Q: How does a nanobody grip a mostly helical site that mixes greasy side chains with charged and polar ones? It has to cover the former without leaving the latter buried and unpaired. The target here is a DUF2726 domain-containing protein from Enterobacterales.

Target sequence: MNIKERSLLSEDESEIYCNLNRLMPEGVVVFVKVKLSEFLTPIAEYGTELFYQDFLELNNLTAPFLLFDVKNRKVEKVITFHNDSKKQTTGELRKILEICQIPLIEVGSIAELYTLTLFENKED

Starting nanobody: QLQLVESGGGLVQAGGSLRLSCTASGSAFYMGWFRQGPGKEREFVAVIYLDDGSTYYVDSVKGRFTISRDNAKNTLYLQMNSLKSEDTAVYYCAAQGPGSKLPFGYWGKGTRVTVSS

This is the structural model for those sequences.
């Protein structure tokens, strides 16, 4: 097997990560590039054609930035940036995350991170 | 219950300079400046992280504005150079510290900056 290392994050992605990581409240961490199959699973019975079709969709999609509540072991939100692949994976990602009621927040710049309400109290 | 008090706002001619100050009553994890121009939404300007001094600026002020902090005085500064009319706004000091789940949970009342041409 002929392989070599490549950077996990681009320069832009590293800047985004550093800003997100600094903005997280205590107990929340940022994971990067998490396949949806790591935290979502088909409802269909294991071994059926529908299970494998749904699993392949989950395994082909990636959450670029995933906000994780460590204490409760809960995925809180997924964040994507509008620097825009035009693959339109954001649309597919949104549809699937909505099924599981996981918010997807789309931002156009790092400056927008500083104006977002990333975590709200249940009672305002 | 972090309290933030801004000062240093005023009237200045385009091309001029002005320094804003913000005194904090307690500990913060990071502090920053926001501004709200006439008829505009509040926008982020700059942040400084108090553990290592790293900073981030919105593109429109890079190279003109400098955020800094005097640890001994518990005071945040914004040095504004090469001011333009579009910098006219109320400038708010903001901070994150214990007891808030928002990125910037504590806010000052603001100080007004007017840049005349």
């Amino acid at each position: 097997m002929n392989i070599k290392e490549r950077s996990l994050l681009s320069e832009d992605e590293s800047e985004i990560y550093c800003n997100l990581n600094r903005l997280m409240p205590e107990g929340v961490v940022v994971f990067v590039k998490v396949k949806l199959s790591e935290f979502l699973t088909p409802i269909a019975e294991y071994g059926t054609e529908l299970f494998y079709q749904d699993f392949l969709e989950l395994n082909n999609l990636t959450a670029p930035f995933l906000l994780f509540d460590v204490k409760n072991r809960k995925v809180e939100k997924v964040i994507t940036f509008h620097n825009d692949s035009k693959k339109q994976t954001t649309g597919e990602l949104r549809k699937i995350l909505e099924i599981c009621q996981i918010p997807l927040i789309e931002v156009g710049s790092i400056a927008e991170l500083y104006t977002l309400t990333l975590f709200e109290n249940k009672e305002d | 219950q972090l309290q933030l008090v801004e000062s240093g706002g005023g009237l200045v001619q385009a091309g001029g300079s002005l320094r804003l100050s913000c005194t904090a009553s307690g500990s913060a994890f990071y502090m920053g400046w926001f501004r709200q121009g006439p008829g505009k939404e509040r926008e982020f300007v700059a942040v400084i992280y108090l553990d290592d001094g790293s900073t981030y600026y919105v593109d429109s002020v890079k190279g003109r504005f400098t955020i800094s902090r005097d640890n001994a005085k518990n005071t945040l500064y914004l040095q504004m150079n090469s001011l333009k009319s579009e910098d006219t706004a109320v400038y708010y000091c903001a901070a994150q510290g214990p007891g808030s789940k928002l990125p910037f949970g504590y806010w000052g009342k603001g100080t007004r900056v007017t840049v005349s041409s």

A: Every structure and binding verdict here comes from computation, not measurement. Swaps are always in the binder, and numbering runs sequentially along each chain rather than by an antibody scheme.

Q: The first trial is P103L, where Pro103 only grazes target Leu23. Would you call the result a stronger or weaker binder?

A: Stronger, by prediction. Leu103 rests against target Leu23 and Met24, and binder Val58 gains contact with target Ala111. Leucine probably reaches further across this greasy patch. This becomes the best design so far, which is always the base and comparison for the next trial.

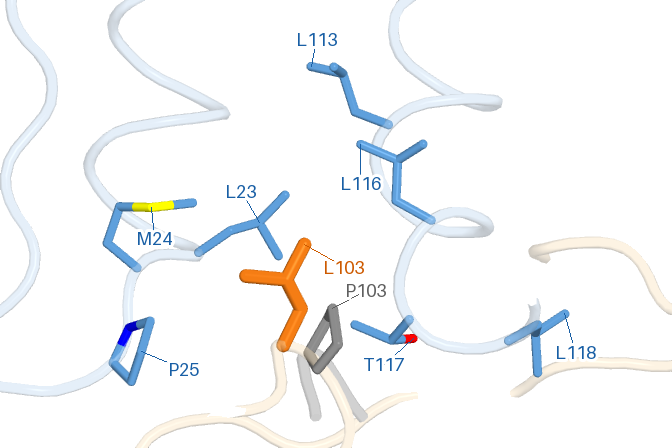
P103L near target Leu23 and Met24, with the old side chain gray, the new one orange and target residues blue. Here and below, any dashes link polar atoms that lie close in one sampled model; some don't hold up in repeat predictions, and the text doesn't count them.

Q: Tyr56 lies against target Ile110 and Tyr114, while Lys101 forms salt bridges with target Asp69 and Glu76. Is Y56W with K101F favourable?

A: No, it is predicted to be very unfavourable, with no reliable binding pose. Extra bulk or lost charge pairing could be responsible.

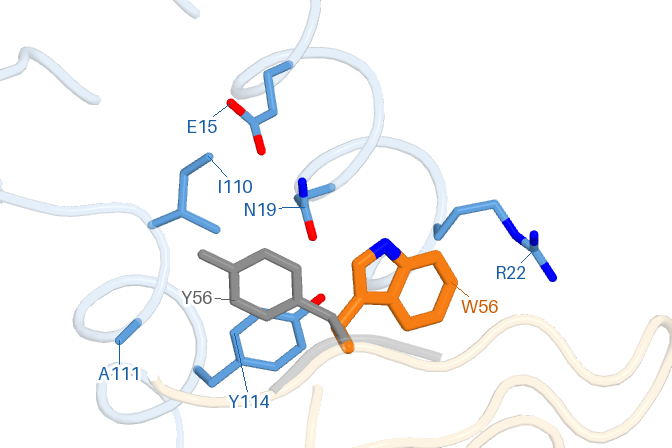
Y56W overlaid on the earlier pose, near target Ile110 and Tyr114.

Q: Phe104 touches target Tyr114. What's the verdict on F104Y?

A: Unfavourable, with weaker predicted binding. Tyr104 meets target Leu23 instead. Binder Phe34 loses target Tyr114, and binder Phe44 and Val58 lose target Ala111, suggesting that the added hydroxyl unsettles a shared hydrophobic cluster.

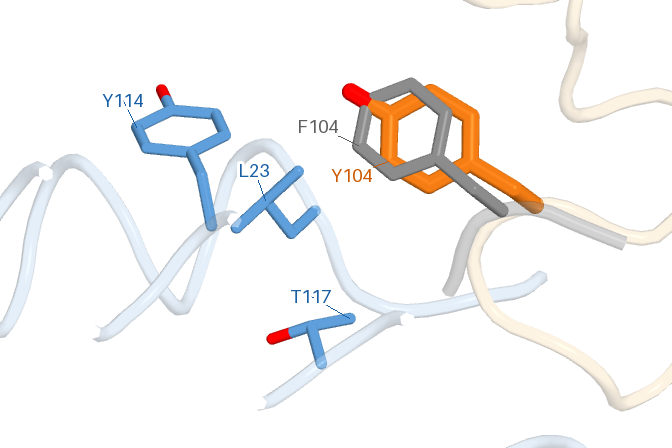
F104Y beside target Leu23 and Tyr114.

Q: Tyr49 leans on target Arg22 and hydrogen-bonds to target Tyr114. Would Y49R make a stronger or weaker binder?

A: Much weaker, as modelled, and its placement is uncertain. Arginine removes the ring and may repel the target's arginine.

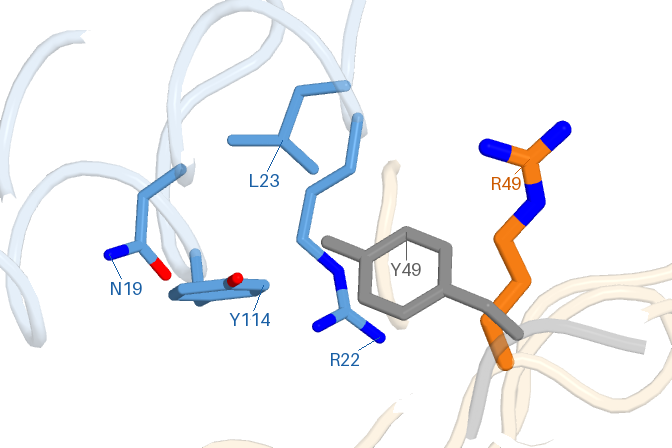
Y49R beside target Arg22 and Tyr114.

Q: Is Y49K, replacing the same ring and hydrogen bond, a favourable change?

A: No, predicted binding is far worse, without a dependable pose. Lysine is more flexible but presumably poses the same problems.

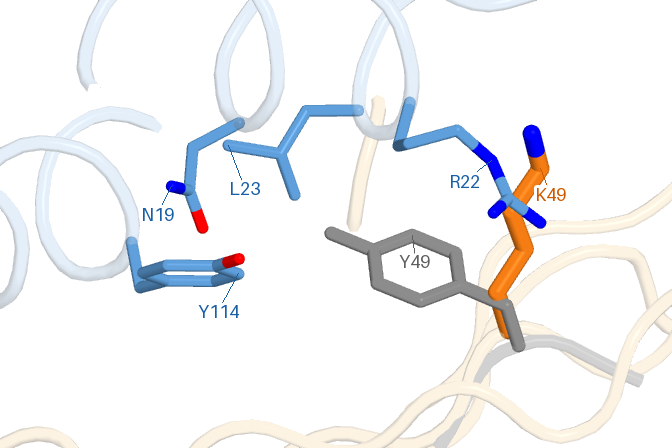
Y49K overlaid on the earlier pose, near target Arg22 and Tyr114.

Q: Asp51 pairs with target Arg22, and Tyr56 covers target Ile110 and Tyr114. What's the verdict on D51Q with Y56V?

A: Unfavourable: computed binding weakens, and the pose is unclear. Losing either the charge or the broad ring could explain it.

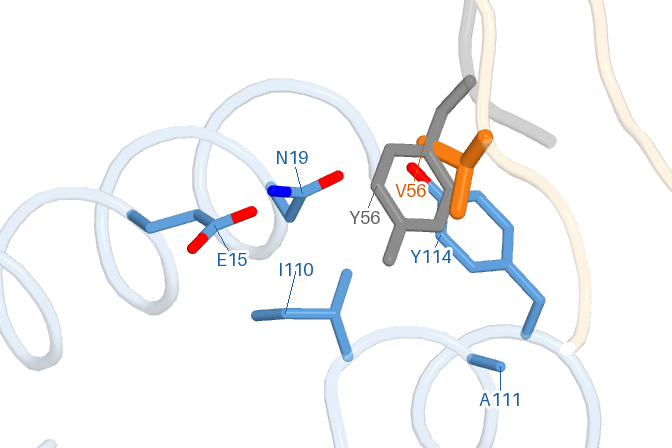
Y56V near target Ile110 and Tyr114.

Q: If Y49E replaced the tyrosine that contacts target Arg22 and Tyr114, would binding be stronger or weaker?

A: Much weaker in the prediction, with no trustworthy pose. Since both positive and negative side chains fare badly, the likely issue is losing tyrosine's packing and hydrogen bond.

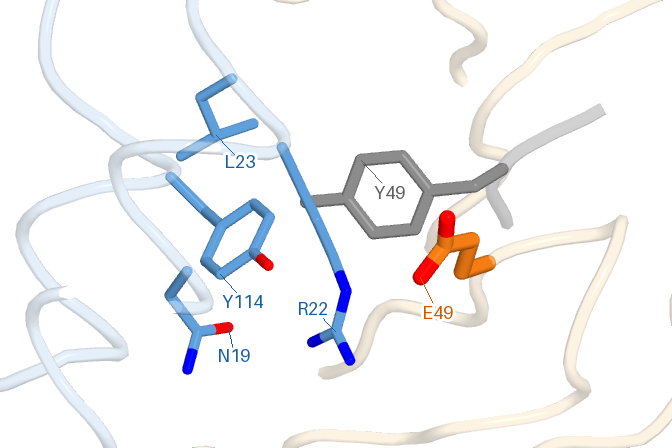
Y49E beside target Arg22 and Tyr114.

Q: Tyr30 sits against target Leu23 and hydrogen-bonds to its backbone, while Asp52 pairs with target Arg22. Is Y30I with D52Q favourable?

A: No, it is expected to bind far worse, and its position is unresolved. Isoleucine lacks the hydroxyl and glutamine the charge, but this trial cannot separate their effects.

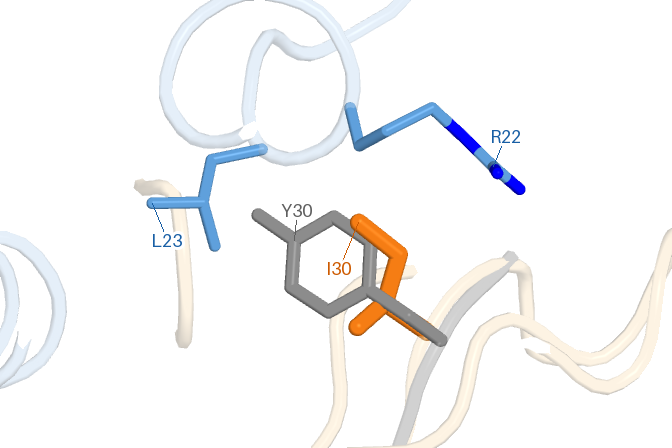
Y30I overlaid on the earlier pose, near target Arg22 and Leu23.

Q: Ser54 hydrogen-bonds to target Arg22. What's the verdict on S54R?

A: Unfavourable, with weaker modelled binding and no settled pose. A long, positive side chain may crowd or repel that arginine.

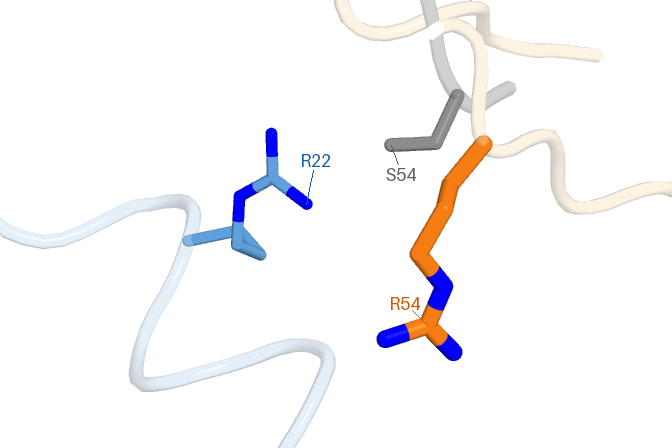
S54R beside target Arg22.

Q: Tyr30 touches target Leu23 and hydrogen-bonds to its backbone, and Tyr56 lies across target Ile110 and Tyr114. Would Y30L with Y56R give a stronger or weaker binder?

A: Far weaker, as computed, and the pose is in doubt. Both aromatic rings are gone, and arginine brings a charge to a largely hydrophobic patch. Either swap, or both, could account for the drop.

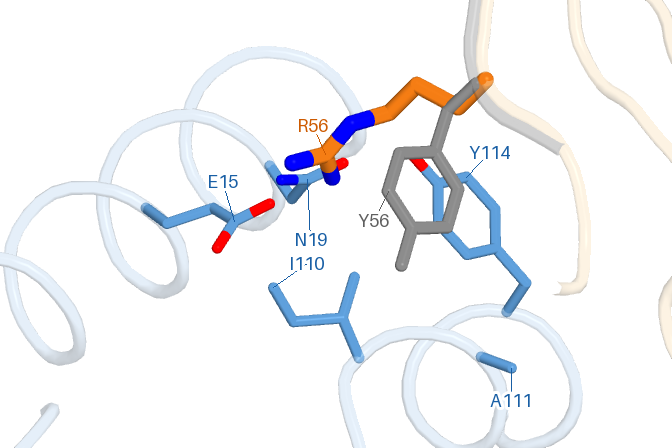
Y56R overlaid on the earlier pose, near target Ile110 and Tyr114.

Q: Lys101 pairs with target Asp69 and Glu76. Is K101R a favourable change?

A: Yes, by prediction, so it joins the best design so far. Arg101 trades those salt bridges for packing against target Phe119 and a backbone hydrogen bond to target Asn121. The charge is unchanged, so arginine's broad, flat tip may be what helps.

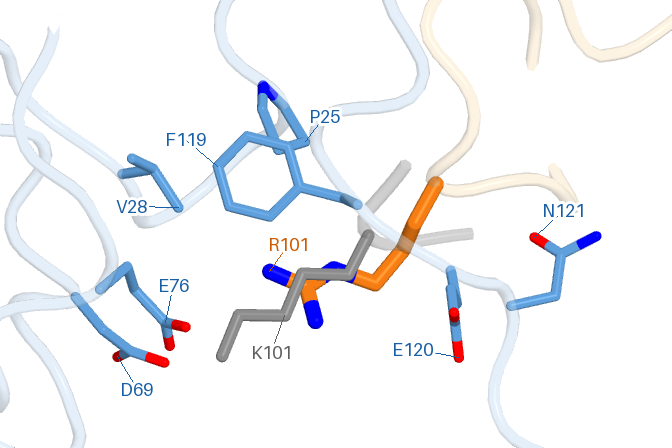
K101R among target Asp69, Glu76, Phe119 and Asn121.

Q: Ser54 has its hydrogen bond to target Arg22, and Gln96 has no lasting target contact. What's the verdict on S54G with Q96K?

A: Favourable: predicted binding improves greatly, and both swaps are carried forward. Neither new residue holds onto the target, though binder Tyr56 gains contact with target Asn19. Glycine might let the loop settle, but the contacts don't explain so large a gain, and neither swap can take the credit alone.

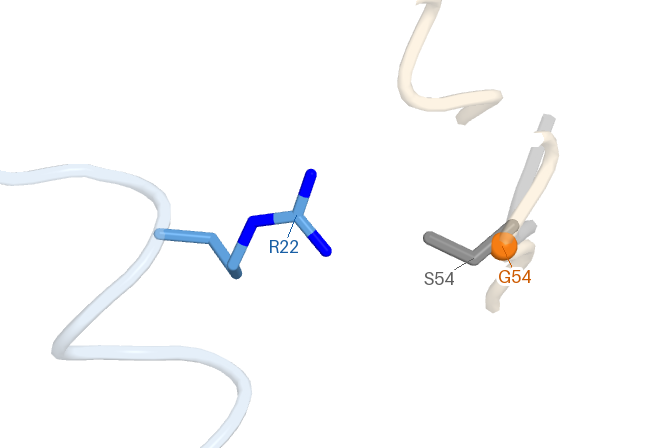
S54G beside target Arg22.

Q: Tyr30 rests on target Leu23. Would Y30Q make a stronger or weaker binder?

A: Much weaker, as computed. Gln30 makes no consistent contact. Binder Arg101 gains target Pro25, but binder Leu103 loses target Leu118 and binder Phe104 loses target Tyr114. The ring may help position the wider interface.

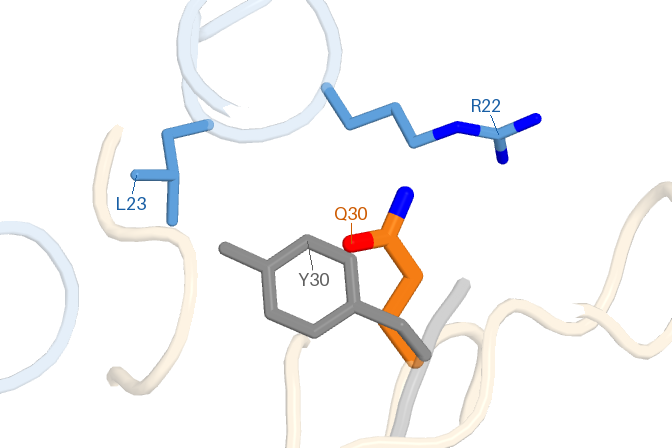
Y30Q near target Arg22 and Leu23.

Q: Val47 touches target Tyr114, and Asp52 pairs with target Arg22. Is V47W with D52Y favourable?

A: No, the prediction is far weaker binding, with no reliable placement. Tryptophan may overfill a snug space, and tyrosine cannot form the salt bridge. Either could be the cause.

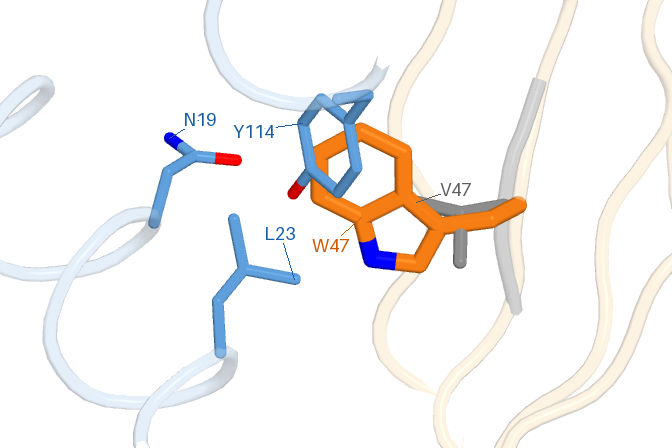
V47W overlaid on the earlier pose, near target Leu23 and Tyr114.

Q: Tyr30 contacts target Leu23, while Gly54 has no regular partner. What's the verdict on Y30D with G54K?

A: Unfavourable: modelled binding falls sharply. Asp30 finds no stable contact, and Lys54 puts a positive charge near target Arg22. Both plausibly hurt. Binder Leu103 exchanges target Leu118 for Tyr114, and binder Arg101 and Leu102 pick up target Pro25 and Asn121 respectively, apparently without compensating.

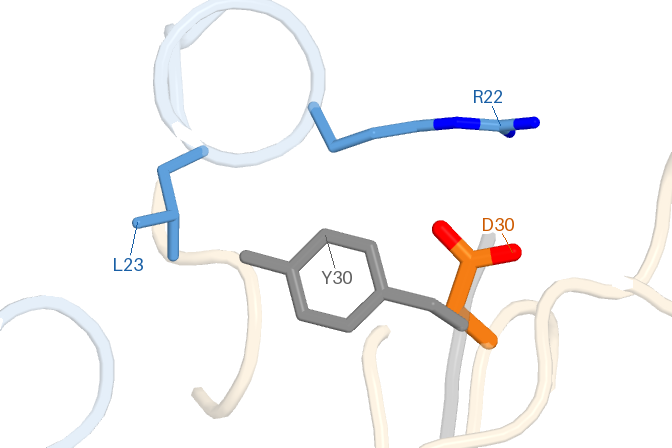
Y30D near target Arg22 and Leu23.

Q: Would D52E give a stronger or weaker binder, given Asp52's salt bridge to target Arg22?

A: Weaker, in the prediction. Glu52 keeps the charge but no longer holds the target, suggesting that one extra methylene spoils the geometry.

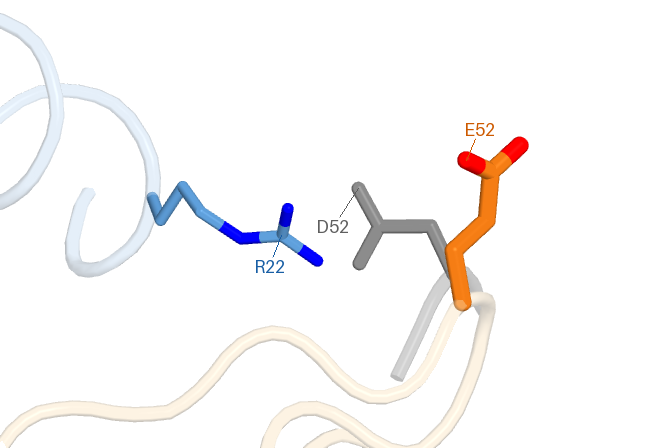
D52E beside target Arg22.

Q: Asp52 has that salt bridge, and Leu102 only skims target Thr117, Phe119, Glu120 and Asn121. Is D52T with L102R favourable?

A: No, predicted binding is much weaker. Arg102 forms a salt bridge with target Glu120, but Thr52 hardly reaches target Arg22, and binder Tyr56 loses target Asn19. The new charge pair seems a poor substitute for the old, though the swaps' effects aren't separated.

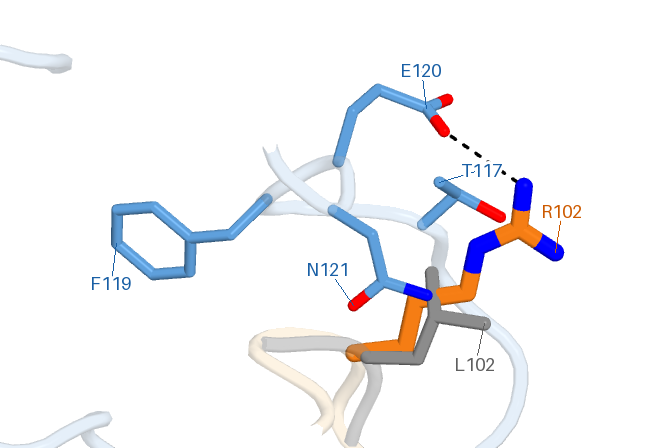
L102R near target Phe119, Glu120 and Asn121.

Q: What's the verdict on Y30L by itself, replacing the ring that lies on target Leu23?

A: Unfavourable, with far weaker computed binding. Leu30 only brushes that residue. Binder Arg101 and Leu103 gain target Pro25 and Tyr114 respectively, but binder Ser100 and Arg101 lose their hydrogen bonds to target Asn121. Greasiness alone seems insufficient without tyrosine's reach and shape.

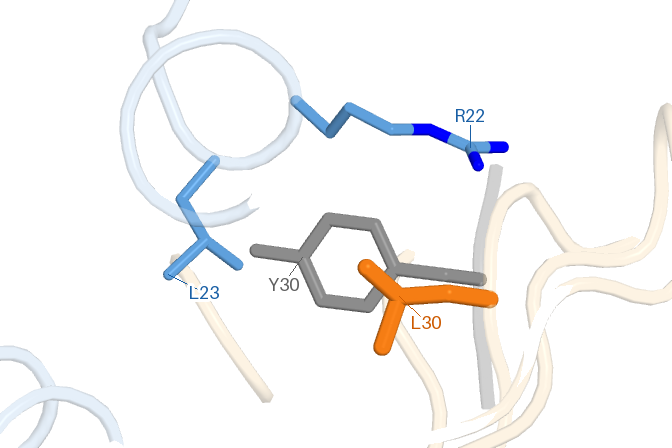
Y30L near target Arg22 and Leu23.

Q: Which variant ranks highest overall?

A: The one carrying S54G, Q96K, K101R and P103L. It is predicted to bind far better than the start, with a confidently modelled interface.

Final sequence: QLQLVESGGGLVQAGGSLRLSCTASGSAFYMGWFRQGPGKEREFVAVIYLDDGGTYYVDSVKGRFTISRDNAKNTLYLQMNSLKSEDTAVYYCAAKGPGSRLLFGYWGKGTRVTVSS

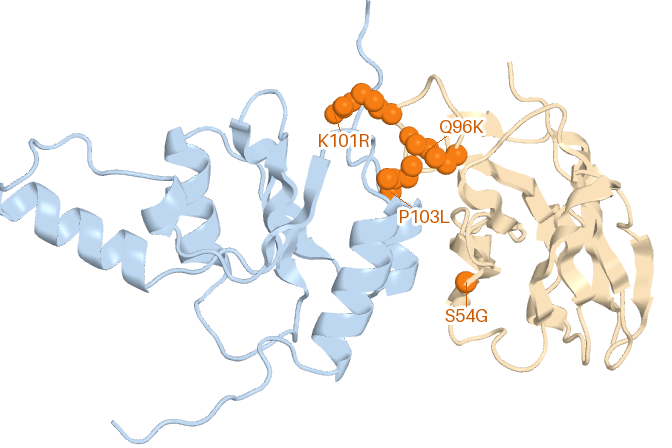
The whole final complex, with the target pale blue, the binder pale orange and side chains that differ from the start as orange spheres.

Q: What does this target want from a binder?

A: The predictions favour surrounding target Arg22 with the binder's Tyr49 and the short acids Asp51 and Asp52. They also favour a hydrophobic cradle for target Tyr114 and its neighbours, built from binder Phe34, Phe44, Val47, Tyr56, Val58 and Phe104. Target Leu23 suits tyrosine at binder position 30 and leucine at 103, while binder Ser100 and Arg101 hold the target loop around Phe119 and Asn121. Binder Gly54 and Lys96 are supported only as a pair.

The predictions argue against replacing binder Tyr30 or Tyr49, lengthening or neutralising the acid at 52, putting a long positive side chain at 54, or adding a hydroxyl at 104.